# Design review: a minibinder against a Terrabacter DUF306 protein

Target, a DUF306 domain-containing protein from Terrabacter: MVDEVLAGTTWVVEQVGGVVTTDPRPQLSFDAEGRVTGSTGVNRVMGRYEAADGMLAVLDAATTRMAGPPEAMEQEQRLLAVLSEPQPLVVDGDHLRLGDAETVALLARPAGT

Starting minibinder, 72 residues: SEEAREKMIKRAIKDLRFFYPELRGLTDEELAEFIAKNDLAGEVESEKEYLAKMAKLLEAYEKEKAEKLAAQ

Computed backbone of the complex, before any changes:
Amino acid sequence: MVDEVLAGTTWVVEQVGGVVTTDPRPQLSFDAEGRVTGSTGVNRVMGRYEAADGMLAVLDAATTRMAGPPEAMEQEQRLLAVLSEPQPLVVDGDHLRLGDAETVALLARPAGT
Amino acid sequence: SEEAREKMIKRAIKDLRFFYPELRGLTDEELAEFIAKNDLAGEVESEKEYLAKMAKLLEAYEKEKAEKLAAQ
């Protein structure tokens, strides 16, 4: 299931797991074929996604396993934890939010708008 | 089958060029050779297996880049 709102979009993650990101910031791209690709800031990430009924699920995700500075590795782990579970999804104006309004798991802005 | 393997190799080439724009100047044959060198040429049974093997291929490329930089 592919959400037309996500297909063809690329996002820069500004906050994940309640923490504002630092450079290099994670990025996520979604295509029309149900694939998600991008970066944790340290590692390349790729997988499948399904978006339906206000929920995003990332399936079969794989990453490279390069090492980075402790802060970047913590940021990576927060991202991977968020992506490891189905999340409420809202695309509102120029922002993407995962998680519910009380417990926001991820906030992102469009890349290169 | 050979058709499935060929399709998988073409997909891997596309993914390599997506992640590493500098590889867009190499031929399909050069990239297929790199893929075979890193044991991705075998058949895969699932999307999960493909993604895991592709991640290892990307790691191999990054290692070669780092080694070449360190040798300068």
């Amino acid at each position: 299931m592919v959400d037309e709102v996500l297909a063809g979009t690329t996002w820069v993650v500004e906050q994940v797991g309640g923490v504002v990101t630092t450079d290099p910031r994670p990025q996520l791209s979604f295509d029309a074929e149900g694939r998600v690709t991008g970066s944790t800031g340290v590692n390349r990430v790729m997988g499948r996604y399904e978006a339906a009924d206000g929920m995003l699920a990332v399936l079969d995700a794989a990453t490279t396993r390069m090492a980075g500075p402790p802060e970047a590795m913590e940021q990576e782990q927060r991202l991977l934890a968020v992506l490891s579970e189905p999340q409420p999804l809202v695309v509102d104006g120029d922002h993407l939010r995962l998680g519910d309004a009380e417990t926001v798991a991820l906030l992102a802005r469009p890349a290169g708008t | 089958s050979e058709e499935a393997r060929e399709k998988m190799i073409k997909r891997a080439i596309k993914d390599l060029r997506f992640f590493y724009p500098e590889l867009r100047g190499l031929t399909d044959e050069e990239l297929a050779e790199f893929i075979a060198k890193n044991d991705l040429a075998g058949e895969v049974e699932s999307e999960k297996e493909y993604l895991a093997k592709m991640a290892k291929l990307l790691e191999a490329y990054e290692k070669e880049k780092a080694e070449k930089l360190a040798a300068q």

The site spanned target strands carrying R35, T37, R44, M46 and R48, and a loop from D60 to M66. Binder helix 1 set F18 and F19 against the strands, with its R11 and K14 near the like-charged target R35. On binder helix 3, L51, M54 and L58 surrounded target M46, while K48, A55, E59 and E62 followed the loop.

All structures and outcomes here were computed, and none was measured. Each variant was made from, and compared with, the best design so far, called the template.

1. The interaction made by the F19Y/A52L variant gained predicted strength over the starting design. Binder Y19 stayed against target T37 and M46, and added hydrogen bonds to the G47 backbone and, through its own backbone, to T37 and R44. On helix 3, L52 rested on target A62, which alanine had only grazed. Binder D15 also formed a salt bridge with target R35. Either mutation could have supplied the gain, and both entered the template.

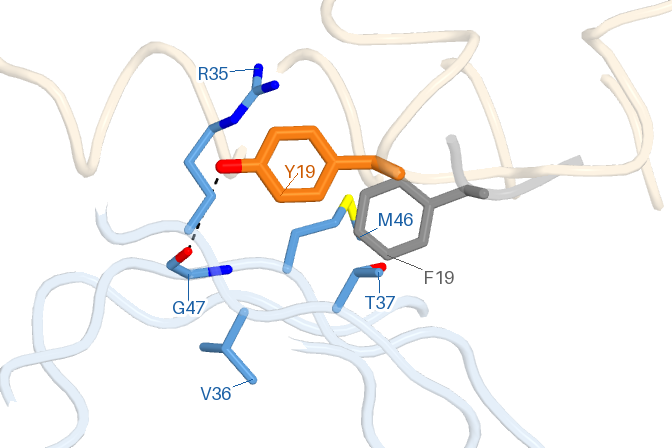
F19Y near target R35, T37, M46 and G47, with the old binder laid onto the new pose, the old side chain gray, the new one orange and target residues blue. Here and below, any dashes link polar atoms that lie close in one sampled model; the text goes by what most predictions agree on, which may be fewer bonds.

2. Judged against the template, the L51S variant's predicted hold on the target was looser. The helix 3 leucine had lain against target M46 and D60. Serine hydrogen-bonded to the D60 backbone but left M46, and binder Y19 lost its contacts with target R35 and G47. A new polar bond apparently did not repay the loss of nonpolar cover over the methionine. L51 stayed.

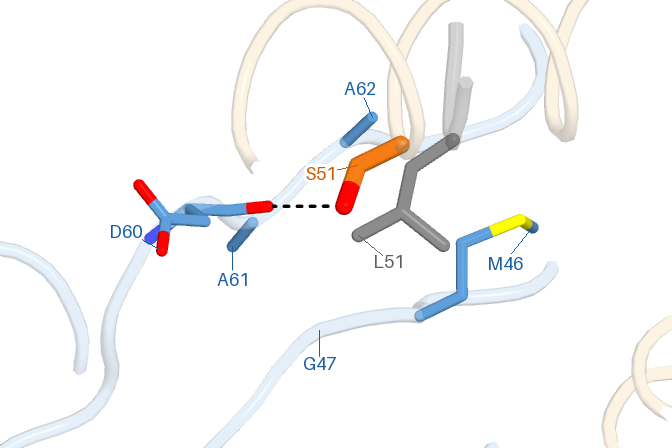
L51S beside target M46, G47 and D60.

3. D15V/F18Y/Y20F on the target was a probable impairment, and a large one in the prediction. In the template, D15 had paired with target R35, F18 had lain across D31, R35 and T37, and Y20, in the following binder loop, had leaned on R44. The variant could not be placed reliably, so its contacts were unknown. Valine could not have kept the salt bridge, but that loss was not separable from the two aromatic changes.

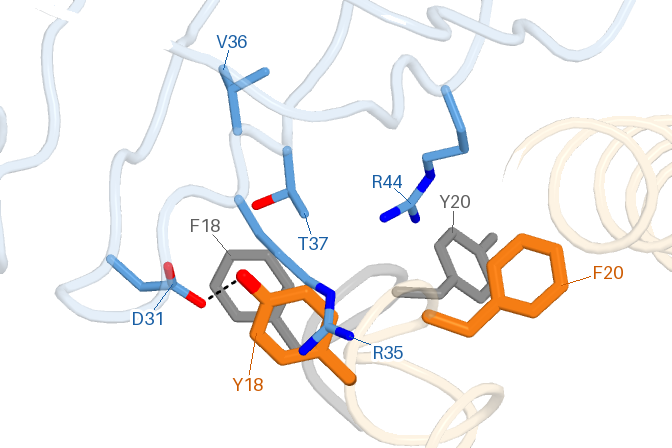
F18Y and Y20F with target D31, R35, T37 and R44.

4. What Y19F/K48E/L51Q did to predicted binding was weaken it greatly, leaving no trustworthy pose. Y19F removed the hydroxyl from a residue that had bonded to target G47. Binder K48 had met target D60 and A61, so glutamate there may have been repelled by the aspartate. Glutamine put a polar amide where L51 had covered target M46. The share of each was unresolved, and the template stood.

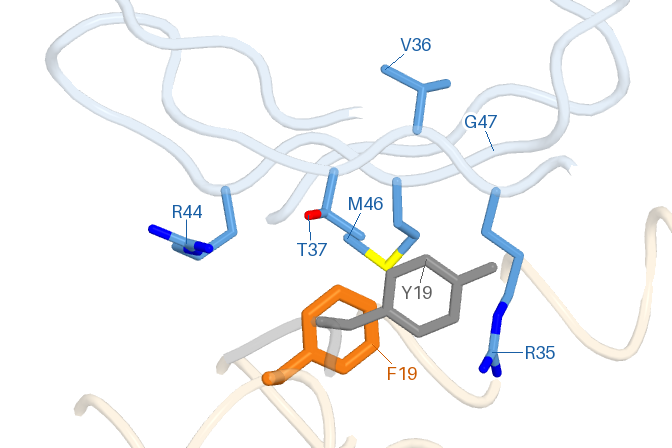
Y19F among target R35, T37, R44, M46 and G47.

5. The computed effect of K14D/Y19F/E47Y was favorable for binding. Binder K14 had made no lasting contact, whereas D14 formed a salt bridge with target R35, despite the nearby acidic target E33. F19 gave up the bond to target G47 but kept its other contacts, and Y47 lay against target R48 and D60 as glutamate had. Better charge pairing and a broader surface at position 47 were both plausible causes. All three mutations were carried forward.

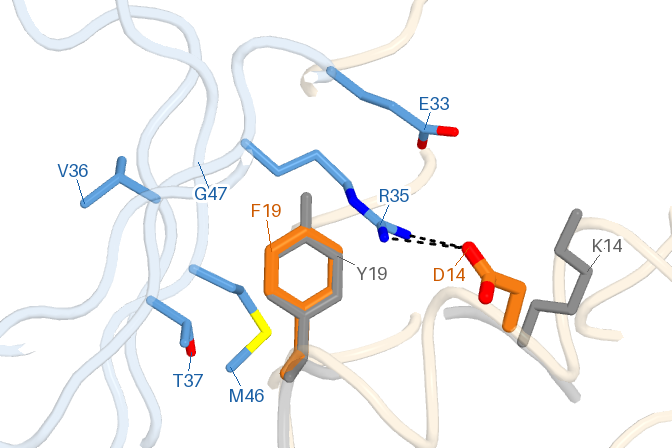
Y19F and K14D with target E33, R35, T37 and M46.

6. The interaction made by the R11N/Y47E/E62K variant lost much of its predicted strength against the template. Binder R11 had formed a salt bridge with target E33, Y47 had covered target R48 and D60, and E62 had touched target M66. No dependable pose emerged. Glutamate at 47 had been tolerated in earlier templates, which suggested that the other mutations, or the combination, mattered.

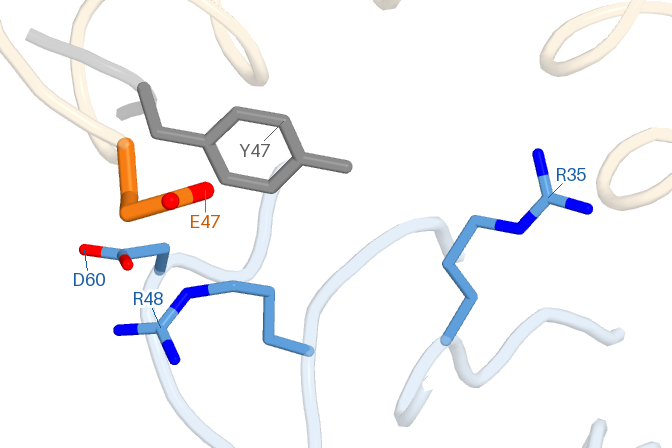
Y47E near target R35, R48 and D60, with the variant laid onto the template's pose.

7. Judged against the template, the R11W/Y20F variant's modelled hold was far looser, and its position on the target was uncertain. Tryptophan replaced the charge that had paired with target E33 with a bulky ring. Phenylalanine removed the hydroxyl from the loop residue that had rested on target R44. Both positions had been mutated in earlier setbacks, but never alone, so neither could be singled out.

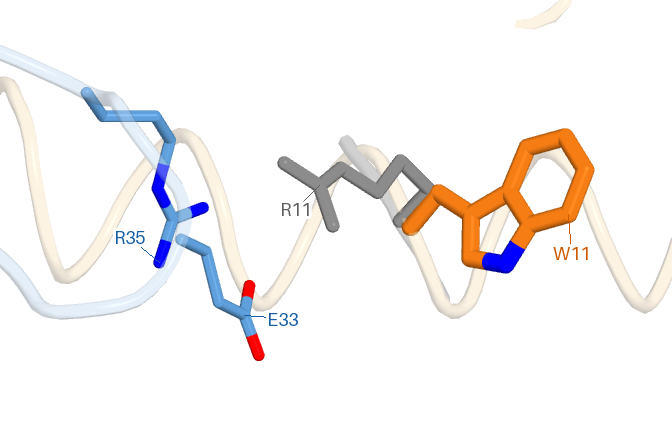
R11W beside target E33 and R35.

8. Y20T on the target was, by prediction, a probable improvement. Tyrosine had leaned on target R44, while threonine only brushed M46. The new contacts lay elsewhere: binder E22 formed a salt bridge with target R44, and binder F18 and F19 reached target F30 and V36, respectively. F19 lost its packing against target T37 and its bond to R44, and binder K48 left target A61. The smaller residue probably made room for E22 to meet the arginine. T20 joined the template.

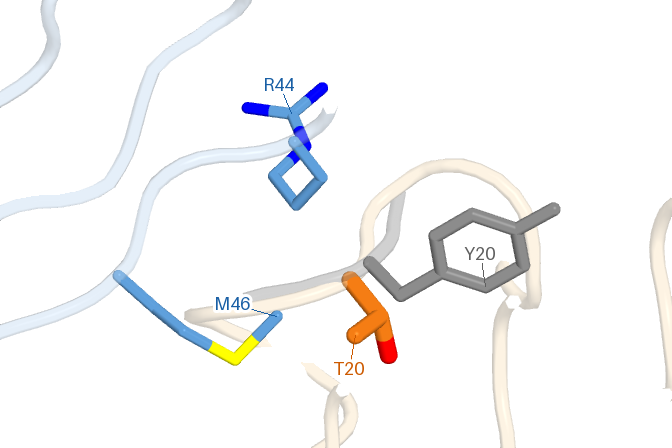
Y20T with target R44 and M46.

9. Y47F/L58V/E59L weakened predicted binding sharply, and no reliable complex was obtained. All three mutations lay on helix 3. Y47 had met target R48 and D60, L58 had spanned target R44 and T64, and E59 had lain along target T64 and R65, bonding to the R65 backbone. Shorter reach at 58 and the loss of a hydrogen bond acceptor at 59 were reasonable suspects, though the missing hydroxyl at 47 could also have counted.

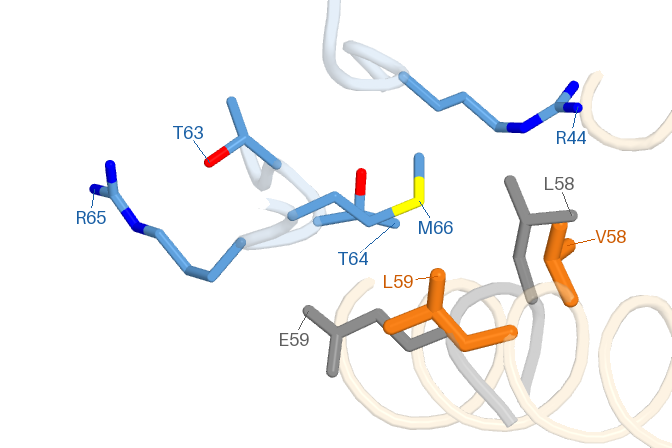
E59L and L58V near target R44, T64 and R65.

10. The computed effect of L58A was strongly unfavorable for binding. Where leucine had reached target R44 and T64, alanine made no stable contact. The change spread along the interface: binder P21 left target R44, and binder F19 traded its V36 contact and T37 bond for packing on T37 and a bond to R44. This single mutation suggested that the leucine's bulk helped to seat helix 1 and the binder loop as well as helix 3.

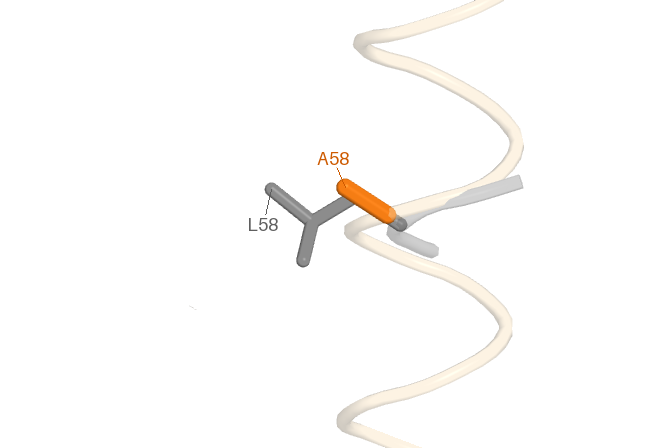
L58A, with the old binder laid onto the new pose.

11. The interaction made by the Y47F/L58F/E59K variant lost a great deal of predicted strength against the template. No pose was certain enough to read. Phenylalanine may have fitted poorly where L58 had lain between target R44 and T64, and lysine brought a positive charge to the position that had bonded to target R65. Y47 again lost its hydroxyl beside target R48 and D60, with unknown effect.

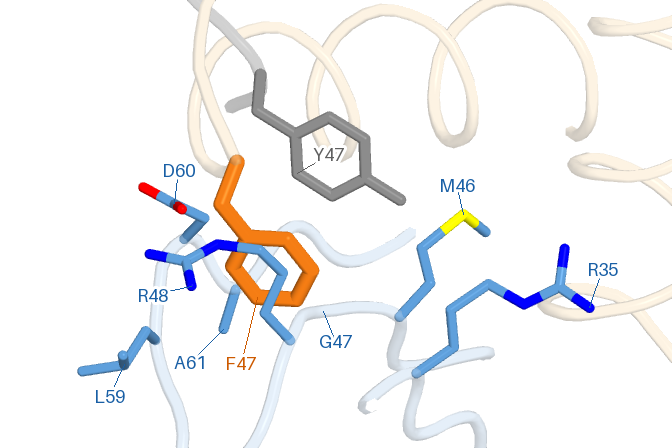
Y47F near target R35, R48 and D60, with the variant superposed on the template's pose.

12. Judged against the template, the K48Y variant's expected hold was much looser. The helix 3 lysine had touched target D60, and tyrosine extended that contact to A61 and A62, while binder F18 left target F30. These contacts did not explain so large a fall. Losing a positive charge near the aspartate was one possibility, although no salt bridge had been seen there. K48 stayed.

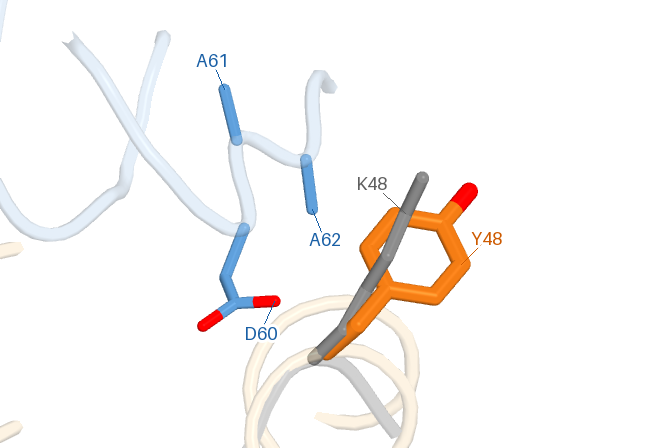
K48Y against target D60, A61 and A62.

13. T20I/L51Q on the target was a probable impairment, computed to be severe, with no credible placement of the binder. T20 had only skimmed target M46, whereas L51 had sat on M46 and G47. Given the earlier result with serine, the polar residue at 51 seemed the likelier cause, but isoleucine in the loop was not tested alone.

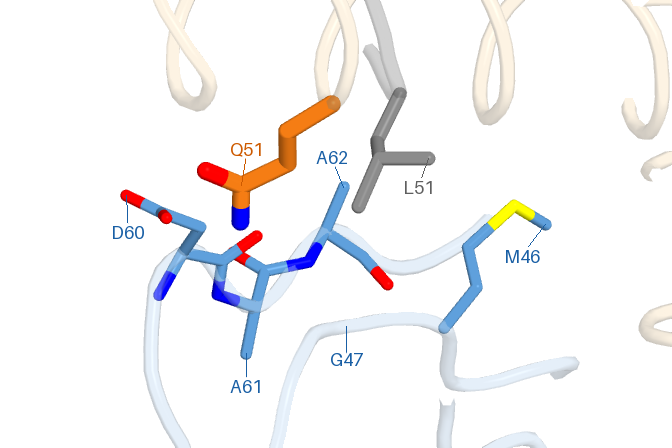
L51Q near target M46, G47 and D60, with the variant laid onto the template's pose.

14. What F19L/L58F/E59K did to modelled binding was weaken it greatly. Binder F19 had nestled among target R35, V36 and M46, with its backbone bonded to T37, and leucine offered less surface for that space. The variant had no dependable pose, however, and L58F/E59K had already accompanied a large loss, so the result said little about F19L itself.

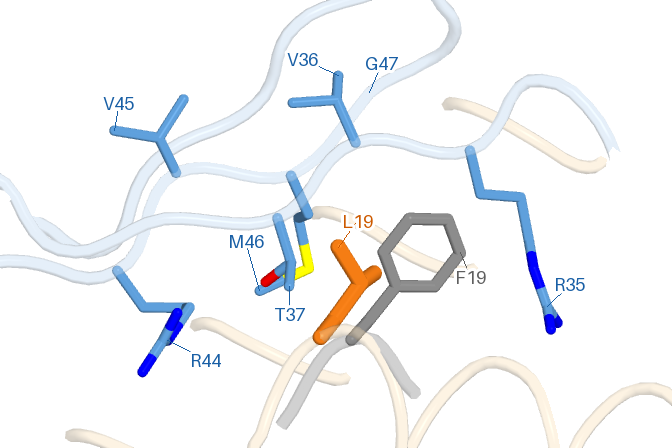
F19L among target R35, V36, T37 and M46, with the variant superposed on the template's pose.

15. The predicted effect of E22L/L51E was strongly unfavorable for binding, and the new contacts could not be established. Leucine removed the binder loop's acidic partner for target R44. Glutamate put a charge where L51 had covered target M46 and G47, close to the acidic D60. Either mismatch could have been costly, and neither mutation was kept.

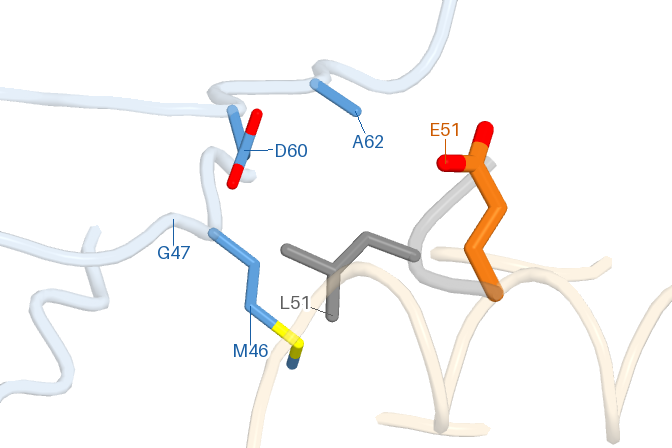
L51E beside target M46, G47, D60 and A62.

16. The interaction made by the F18W/A55Q variant fell far below the template in predicted strength. Binder F18 had fitted against target F30, D31, R35, V36 and T37, and A55 on helix 3 had sat against target T64. Both replacements were larger, so crowding was a plausible cause, but there was no reliable pose to confirm it.

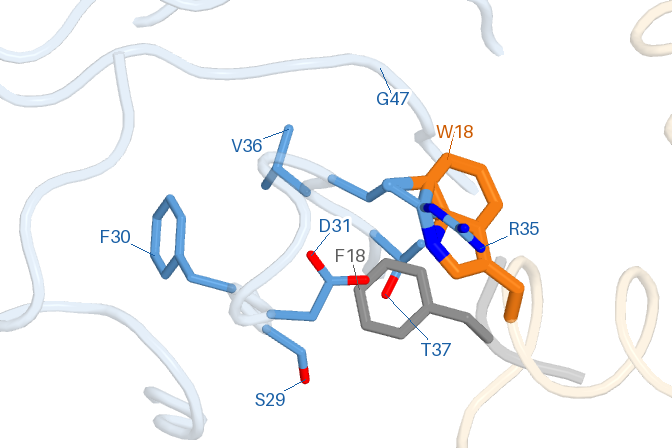
F18W with target F30, D31, R35, V36 and T37.

The best design was variant 8, which carried K14D/Y20T/E47Y/A52L relative to the start, position 19 having returned to phenylalanine. Its predicted binding was far better than the starting design's, and its interface was modelled with confidence.

Final sequence: SEEAREKMIKRAIDDLRFFTPELRGLTDEELAEFIAKNDLAGEVESYKEYLLKMAKLLEAYEKEKAEKLAAQ

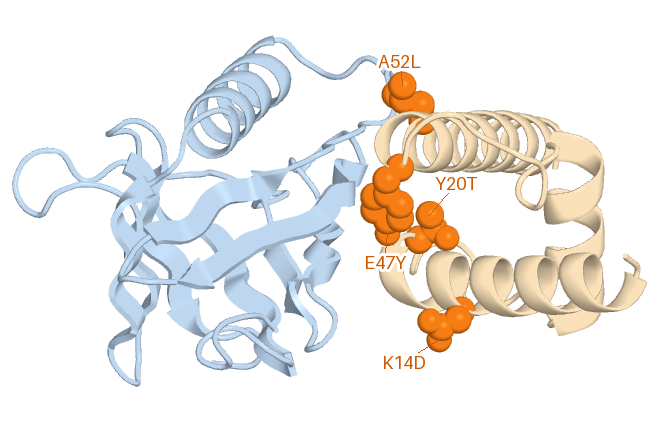
The whole final complex, with the target pale blue, the binder pale orange and side chains that differ from the start as orange spheres.

The predictions favored a nonpolar center over the target's strands, with F18 and F19 on the stretch around V36, L51 on M46, and L58 between R44 and T64. The two leucines had the most direct support, since single mutations of each lowered predicted binding. Around that center, they favored matched charges: binder D14 and D15 for target R35, binder E22 for target R44, binder R11 for target E33, and binder K48 beside target D60. Threonine was preferred to tyrosine at binder position 20. Y47, L52, a small A55 and a hydrogen-bonding E59 completed the helix 3 face, although their support, like that for the phenylalanines and the salt bridges, came from contacts and combined mutations.

The predictions argued most clearly against serine at binder position 51, alanine at 58 and tyrosine at 48. With less certainty, they also argued against other polar residues at 51, valine or phenylalanine at 58, added bulk at 18 or 55, and removing the acids that faced the target's arginines.